Researcher: The target is an SRPBCC family protein from Bacillales: MIEWKEEVVIKQHIEKVWELFSEENKQRIMPKVESSKLVHEEPGMVGSKYVEKYREGKRVETYIVEVKGYEDLPHFKYKRISFVLAHAFEVDLSFQLEKISENETRFIYAGSNKGLNFVGKALMKLGGQKNNLKVVYEFLERVNNEALLEN

The starting nanobody, numbered sequentially along its chain: QVQLQESGGGLVQAGGSLRLSCAASGTLPGKVVFGWYRQAPGKERELVAGILNEDNKDYADSVKGRFTISRDNAKNTVYLQMNSLKPEDTAVYYCAVMSPFSGELGLIYIYWGQGTQVTVSS

Predicted starting complex, target first:
Amino acid sequence: MIEWKEEVVIKQHIEKVWELFSEENKQRIMPKVESSKLVHEEPGMVGSKYVEKYREGKRVETYIVEVKGYEDLPHFKYKRISFVLAHAFEVDLSFQLEKISENETRFIYAGSNKGLNFVGKALMKLGGQKNNLKVVYEFLERVNNEALLEN
Amino acid sequence: QVQLQESGGGLVQAGGSLRLSCAASGTLPGKVVFGWYRQAPGKERELVAGILNEDNKDYADSVKGRFTISRDNAKNTVYLQMNSLKPEDTAVYYCAVMSPFSGELGLIYIYWGQGTQVTVSS
């Protein structure tokens, strides 16, 4: 299992940063997610499921995302999702926003990757913490850059 | 970019054997796991065998003792030797190359072949 928790302070209002985590803005922060369609809805979001298509060049991977946590408060936002790739590998992601001021938001990005079988465990062994952190920091930077494009 | 080409599929009688090959062309993104998957009509794609190297490989319970995965790193080719074939092994077989943490959000990259049909007649 690989785990991470990293943060960045974004010079933007929490509600503007939170807009990036809506379904209509998903491609701004996850540009390789080609589509995300609600297929099961639960009151309060937790348990809701989306079918997503992820494009890498000519390849499209399809997986089901389940919402595992959700909070939308004036000073605190939270979304946790999980999905399984290649029938071997579970990804669990959380996005947390904390209001610092009218013009500053703390974004905390955490997650884990867990091998469910031999292939998944072999992938975890190959990945290493350094390669994972590079991808994590690239995501933090993308969210920060996109948030600064808001009015 | 990696391209995968499967070969070796076909029609075979129950109890027979086939050897599937998967040639990877292009530059592999570092260390990878190769996998053979299969998908029968109306069923979900399932992992059949996976290999990191000759000392680190494993199989689905349904094929243990009958199938052998192997890898030739010099040729960037992975093989699936399928013995004692049964009608329930009938499926399209896909080669996959999986690379850890090379995509956005910590997602793996998965490169799929086009598939090769294996049909086992009774």

Modeller: All structures and effects here are computed predictions, with no binding measurements behind them.

Researcher: Is K31N+V32S+S99I likely to harm binding?

Modeller: No, it is likely neutral, so the starting design remains the running best. In CDR1, N31 rests against target L126 as the lysine did, which suggests the charge matters little. Binder positions 32 and 99 only graze the target, before and after.

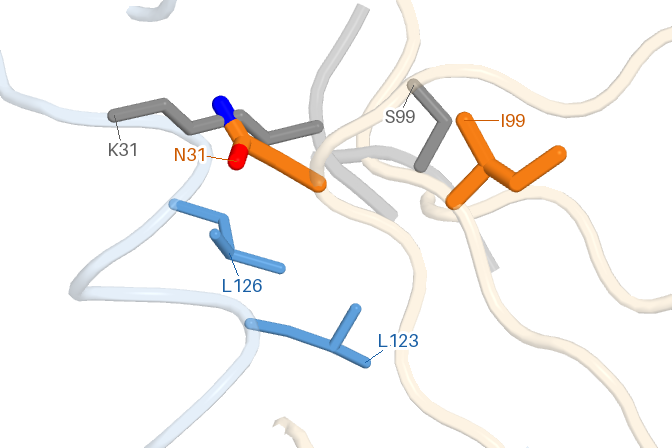
K31N and S99I near target L123 and L126, with old side chains gray, new ones orange and target residues blue. Here and below, any dashes link polar atoms that lie close in one sampled model; only those that persist from model to model count as bonds in the text.

Researcher: Which way does F101R+G106Y+I110V shift predicted affinity?

Modeller: Upward, and this CDR3 mutant becomes the running best. F101 lay against target I2, N113, M124 and G127; arginine instead forms a salt bridge with target E56, though near the like-charged K32. Where glycine offered almost nothing, Y106 packs against target Y54, Y63, F83 and L85 and hydrogen-bonds to Y63. V110 keeps the contact with target A86. The salt bridge and added aromatic surface could both help, but the credit can't be divided.

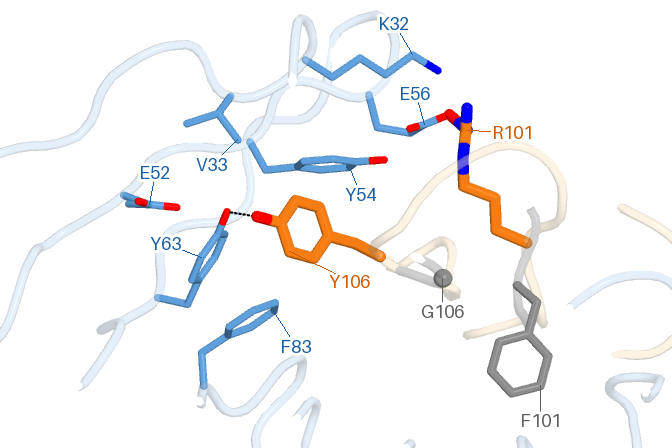
F101R and G106Y with target K32, Y54, E56, Y63 and F83.

Researcher: Consider S99G. Does it raise, lower or preserve binding?

Modeller: It is predicted to preserve it, and the running best stands. Serine and glycine both just brush target L123, so this CDR3 side chain seems to contribute little.

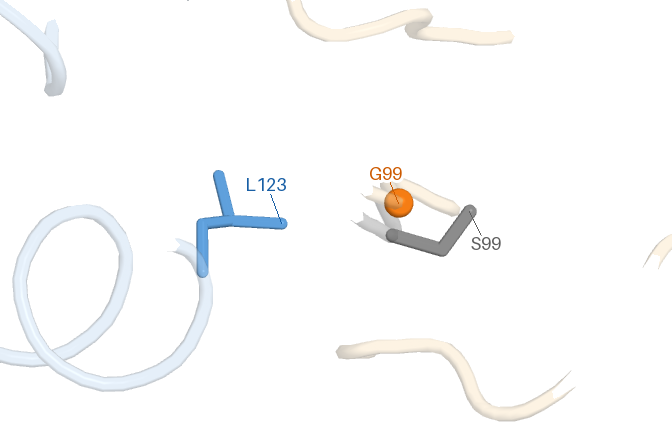
S99G beside target L123.

Researcher: Would you tag D58Y+S102G+Y106G as better, worse or a tie?

Modeller: Far worse, by prediction, with no reliable placement on the target. Binder D58, in CDR2, lay against target F118, while S102 had no stable contact. Stripping away the Y106 ring and its hydrogen bond is a plausible cause, though the other mutations may contribute.

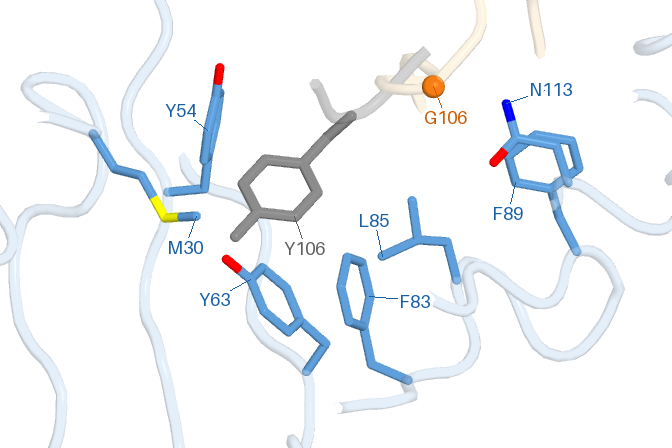
Y106G among target Y54, Y63, F83 and L85.

Researcher: Is S102R+L105I+L107S expected to keep, gain or lose binding?

Modeller: It is likely to gain, and becomes the running best. Binder R102 now reaches target V135. Position 105 trades target M30 and F139 for F83 and L93, still hydrophobic company suited to isoleucine. L107 was by now making only glancing contact, as does serine, so little seems sacrificed there. No single mutation can claim the gain.

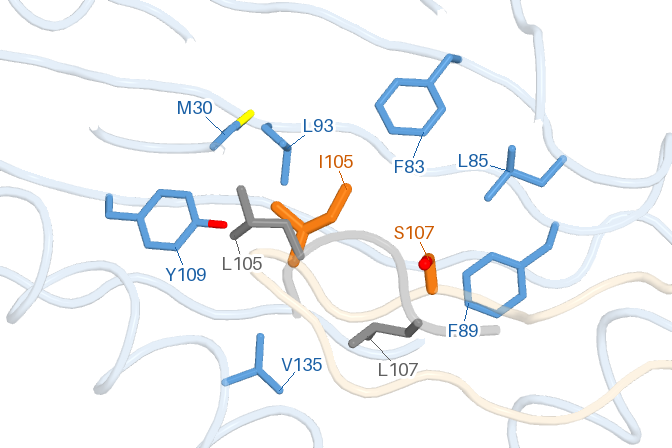
L105I and L107S with target M30, F83, L85, F89 and L93.

Researcher: Is V33I likely to be harmful?

Modeller: Yes, likely harmful, so valine stays. This CDR1 residue sits against a target helix at V119, A122 and L123. Isoleucine keeps those neighbours and adds L126, so lost contacts don't explain the drop. Perhaps the extra methyl group crowds an already snug fit.

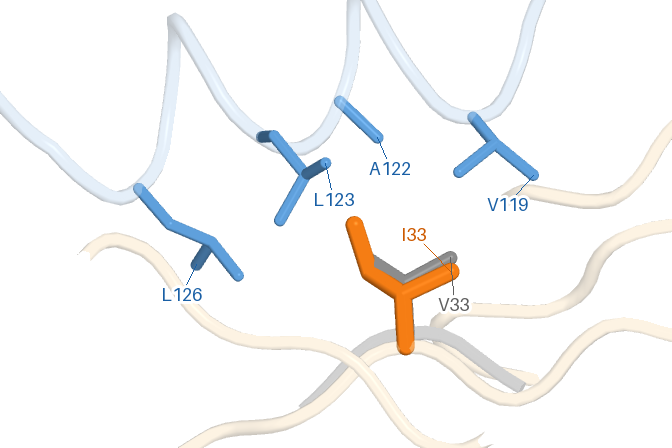
V33I against target V119, A122, L123 and L126.

Researcher: Predict the direction of affinity for G50E+Y106R+Y109W.

Modeller: Sharply downward, and the modelled complex is too uncertain to read contacts from. In the running best, G50 of CDR2 skims target F118 and V119, Y106 has settled against target F89, G127, N131, N132 and V135, and Y109 lies on target E56 and R59. New charges beside hydrophobic residues could be costly, as could the bulkier tryptophan.

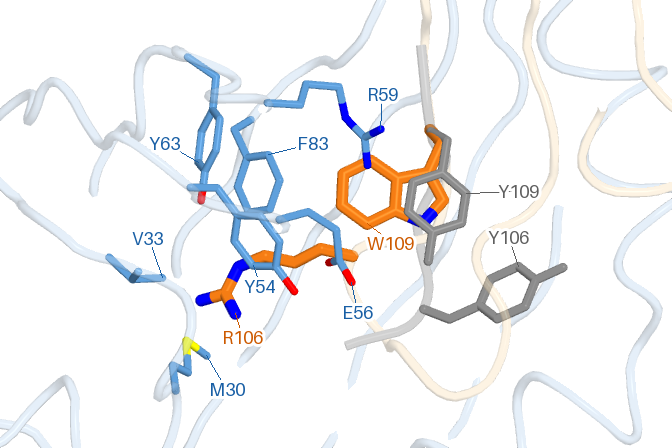
Y106R and Y109W, laid onto the earlier design's pose, with target Y54, E56, R59, Y63 and F83.

Researcher: Does P100E+Y106Q+S107H raise, lower or preserve binding?

Modeller: It lowers predicted binding greatly. Binder P100 fits against target L126 and G127, which glutamate merely grazes. Q106 touches target N113 in place of the tyrosine's broad patch. H107 does gain packing against target Y54, E61, Y63 and L85, so I suspect the losses at 100 and 106, without being able to clear the histidine.

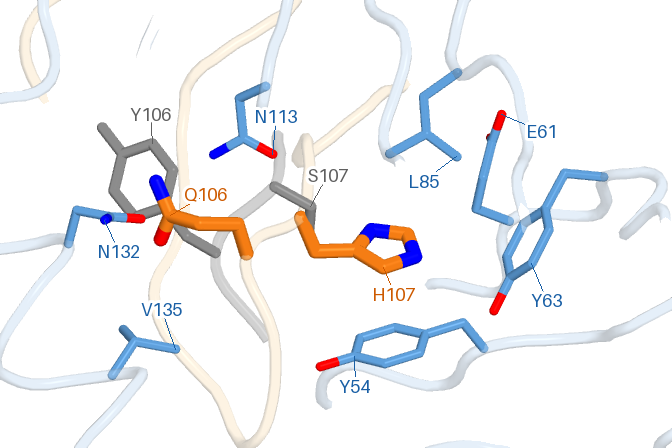
Y106Q and S107H with target Y54, E61, Y63, L85 and N113.

Researcher: Better, worse or a tie for L52K+P100F+E104L?

Modeller: Predicted to be far worse. In CDR2, lysine loosens the hydrophobic contact between L52 and target L126. Binder E104 lay along target M30, P31 and K32 and hydrogen-bonded to the K32 backbone; leucine's side chain cannot make that bond and hardly engages. F100 keeps proline's neighbours but lacks its backbone constraint. Any of these could matter.

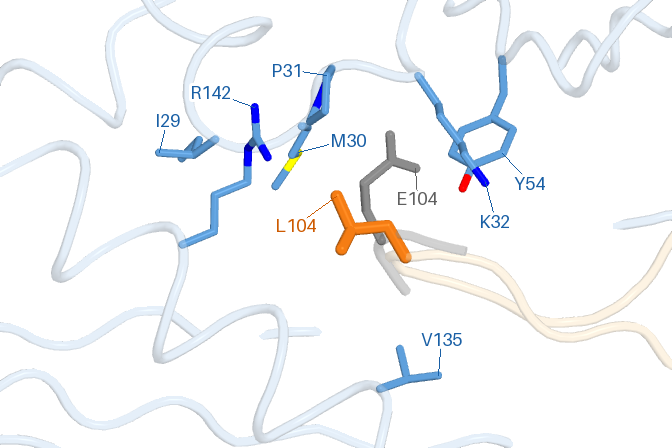
E104L near target M30, P31, K32 and Y54.

Researcher: Should P100L alone keep, gain or lose binding?

Modeller: It is likely to lose a great deal. Leucine leaves target L126 and G127 for F89, L123 and M124. Despite some new contacts elsewhere, framework Y37 and R45 stop packing on target H87, and binder Y111 leaves target R59. Hydrophobicity alone seems insufficient here; proline's ring probably holds CDR3 in a useful shape.

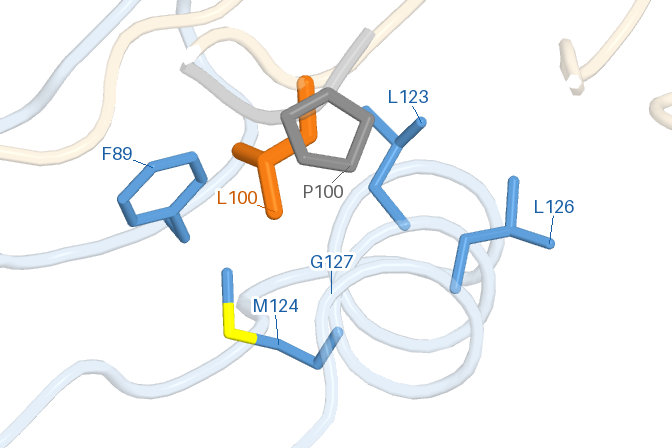
P100L with target F89, L123, M124, L126 and G127.

Researcher: Is I108M likely to hurt binding?

Modeller: Yes, probably severely. This CDR3 isoleucine nestles among target L85, F89 and L123. Methionine loses L85, and although binder R102 and Y106 pick up contacts, they don't compensate. I infer that this hydrophobic site suits a compact, branched side chain better than a long, flexible one.

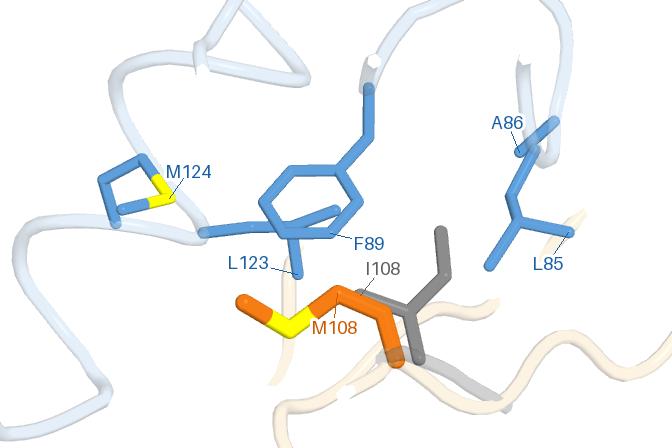
I108M among target L85, F89 and L123.

Researcher: In which direction should V33L+N56D+V110P move affinity?

Modeller: Steeply downward, in the prediction. L33 and P110 keep their predecessors' target neighbours, and D56 in CDR2 even gains a salt bridge with target K125. Binder R101 loses its packing on target Y54, but the contacts hardly account for so large a fall. Leucine may crowd position 33, as suspected for isoleucine, or proline may disturb the backbone at 110.

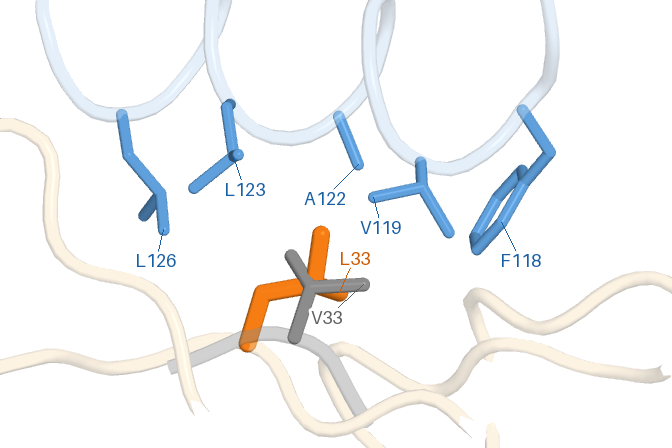
V33L beside target V119, A122 and L123.

Researcher: Consider G103F. Is binding raised, lowered or preserved?

Modeller: Lowered, the model predicts. This CDR3 glycine only skims target Y54 and V135. Phenylalanine reaches target K134, but binder R101 ends up near the positive K32 of the target. The loop may need glycine's flexibility more than another contact.

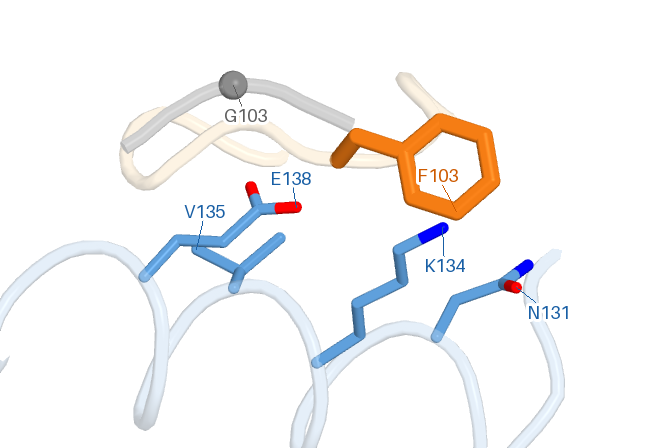
G103F, with the old binder laid onto the new pose, near target N131, K134, V135 and E138.

Researcher: How would you tag P100Q: better, worse or a tie?

Modeller: Far worse in predicted binding. Proline's packing on target L126 and G127 gives way to faint contact with L123, M124 and G127, and binder R101 comes off target Y54. With polar and hydrophobic replacements each costly alone, proline's own geometry looks important.

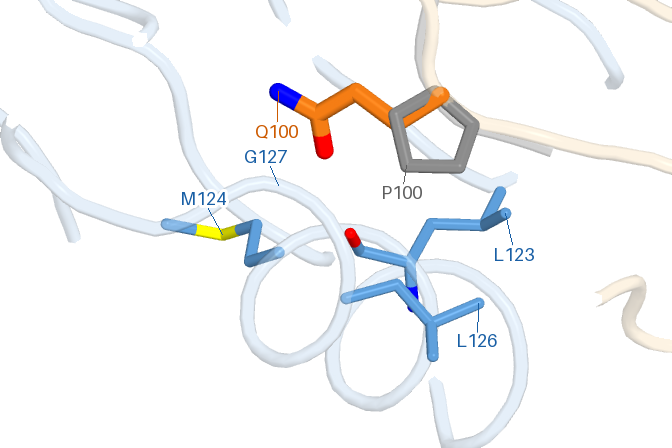
P100Q near target L123, M124, L126 and G127.

Researcher: Do you expect N56V+D58Y+I105L to keep, gain or lose binding?

Modeller: To lose heavily, with no dependable docking predicted. Binder N56 grazed target F118, D58 lay against it, and I105 packed on target F83 and L93. Leucine at 105 was tolerated in earlier designs, whereas D58Y has appeared before in a mutant that couldn't be placed. That casts suspicion on the tyrosine, though it is never tried alone.

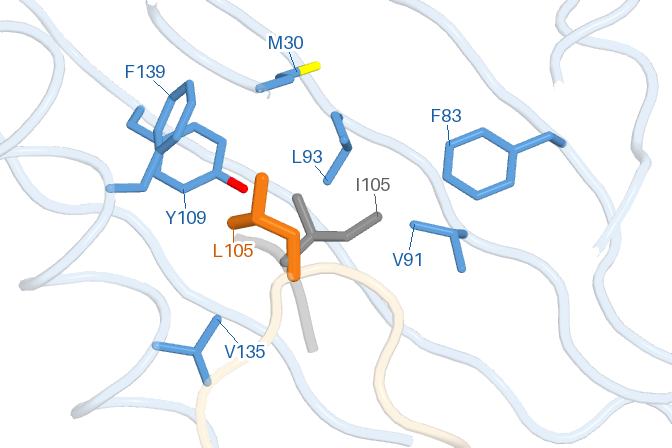
I105L with target M30, F83, V91 and L93.

Researcher: Is S107I likely to be harmful to binding?

Modeller: No, it is likely beneficial, and becomes the running best. Serine only brushed target L85 and F89. Isoleucine packs against target Y54, E61, Y63 and L85, plausibly covering exposed ring and leucine surfaces. Binder I105, Y106 and Y109 gain contacts too, while R45, R101 and Y111 give some up. H107 reached the same target residues in a much poorer mutant, so either its companion mutations or its greater polarity may have cancelled the benefit.

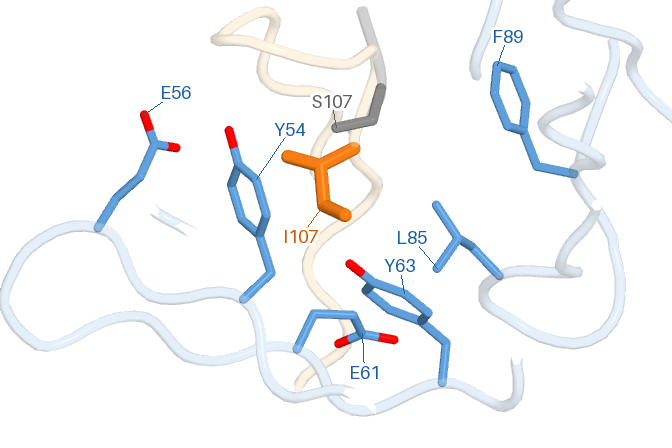
S107I with target Y54, E61, Y63 and L85.

Researcher: Predict how G50T+S99K+G103R shifts affinity.

Modeller: Strongly downward, and no trustworthy complex emerges. All these binder positions had only light contact: G50 with target F118 and V119, S99 with L123, and G103 with K32, Y54 and V135. Light contact need not mean spare room. The larger side chains may not fit, and arginine might be repelled by target K32, but the cause is unresolved.

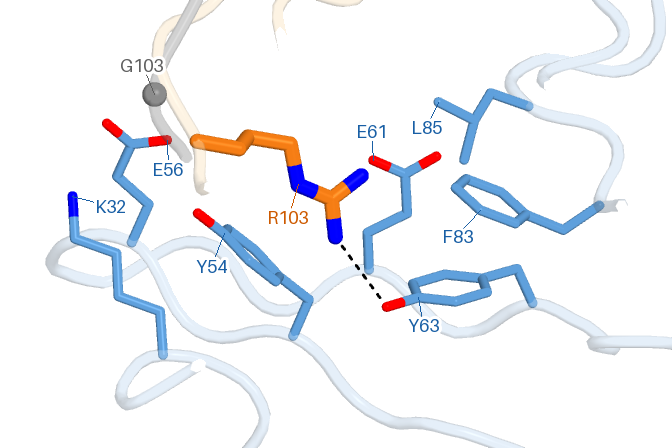
G103R with target K32, Y54, E56 and E61.

Researcher: Does L52I+P100R+I105V raise, lower or preserve binding?

Modeller: It is predicted to lower it greatly, and the nanobody shifts on the target. I52 moves from target L126 to F118 and A122. R100 also leaves L126 and hydrogen-bonds to the target M124 backbone. V105 abandons target Y54 and F83 for W4 and V136. New hydrogen bonds form, but the salt bridge from binder R101 to target E56 is gone. Losing proline fits the earlier pattern, though it may not be the whole cause.

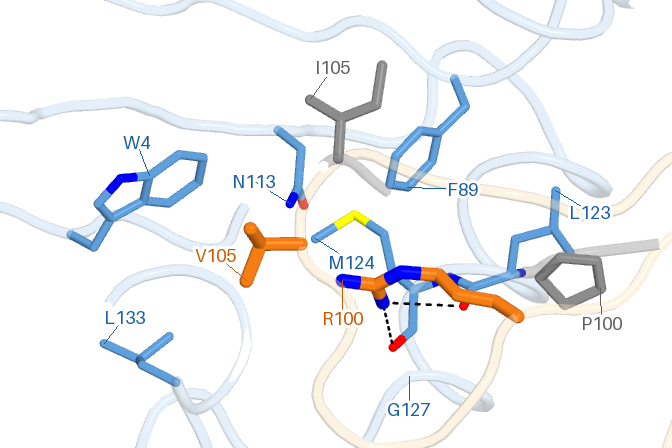
P100R and I105V with target W4, F89, N113, L123 and M124.

Researcher: Which design is best overall?

Modeller: The S107I mutant, which carries F101R+S102R+L105I+G106Y+L107I+I110V relative to the start. It has a confidently modelled interface and far better predicted binding than the starting design.

Its sequence: QVQLQESGGGLVQAGGSLRLSCAASGTLPGKVVFGWYRQAPGKERELVAGILNEDNKDYADSVKGRFTISRDNAKNTVYLQMNSLKPEDTAVYYCAVMSPRRGEIYIIYVYWGQGTQVTVSS

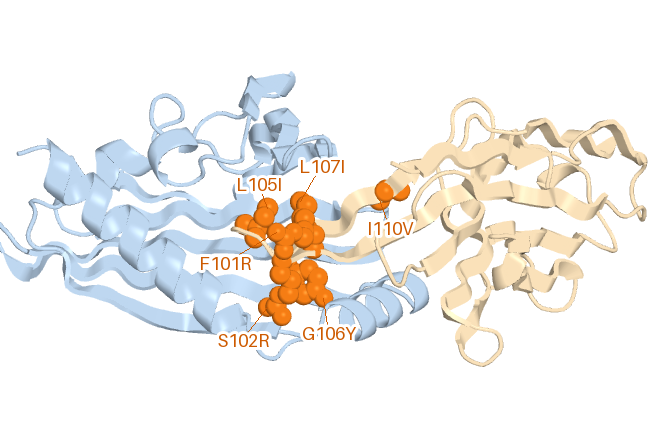
The final complex, with the target pale blue, the binder pale orange and side chains that differ from the start as orange spheres.

Researcher: What does this target want from a binder?

Modeller: The predictions favor a precisely shaped CDR3 covering hydrophobic surface. Branched aliphatic side chains suit binder positions 105, 107 and 108, which together meet target Y54, Y63, F83, L85, F89 and L123. An aromatic Y106 lies against target I2, F89, N113 and G127. On the target helix spanning F118 to G127, the predictions favor a small V33, hydrophobic L52 and M98, and above all proline at 100.

The favored polar contacts are binder R101 and Y109 with target E56, E104 with the target K32 backbone, and framework Y37 with the target A86 backbone, although none is tested alone.

The clearest things to avoid are replacing P100, putting methionine at 108, and enlarging V33 or G103. Evidence against changing G50, D58 or Y106 comes only from combined mutations. Positions 31, 32 and 99 tolerate some change without predicted gain. Added contacts or a new salt bridge do not guarantee better predicted binding; the favored side chains fill open surface while leaving the loop's fit intact.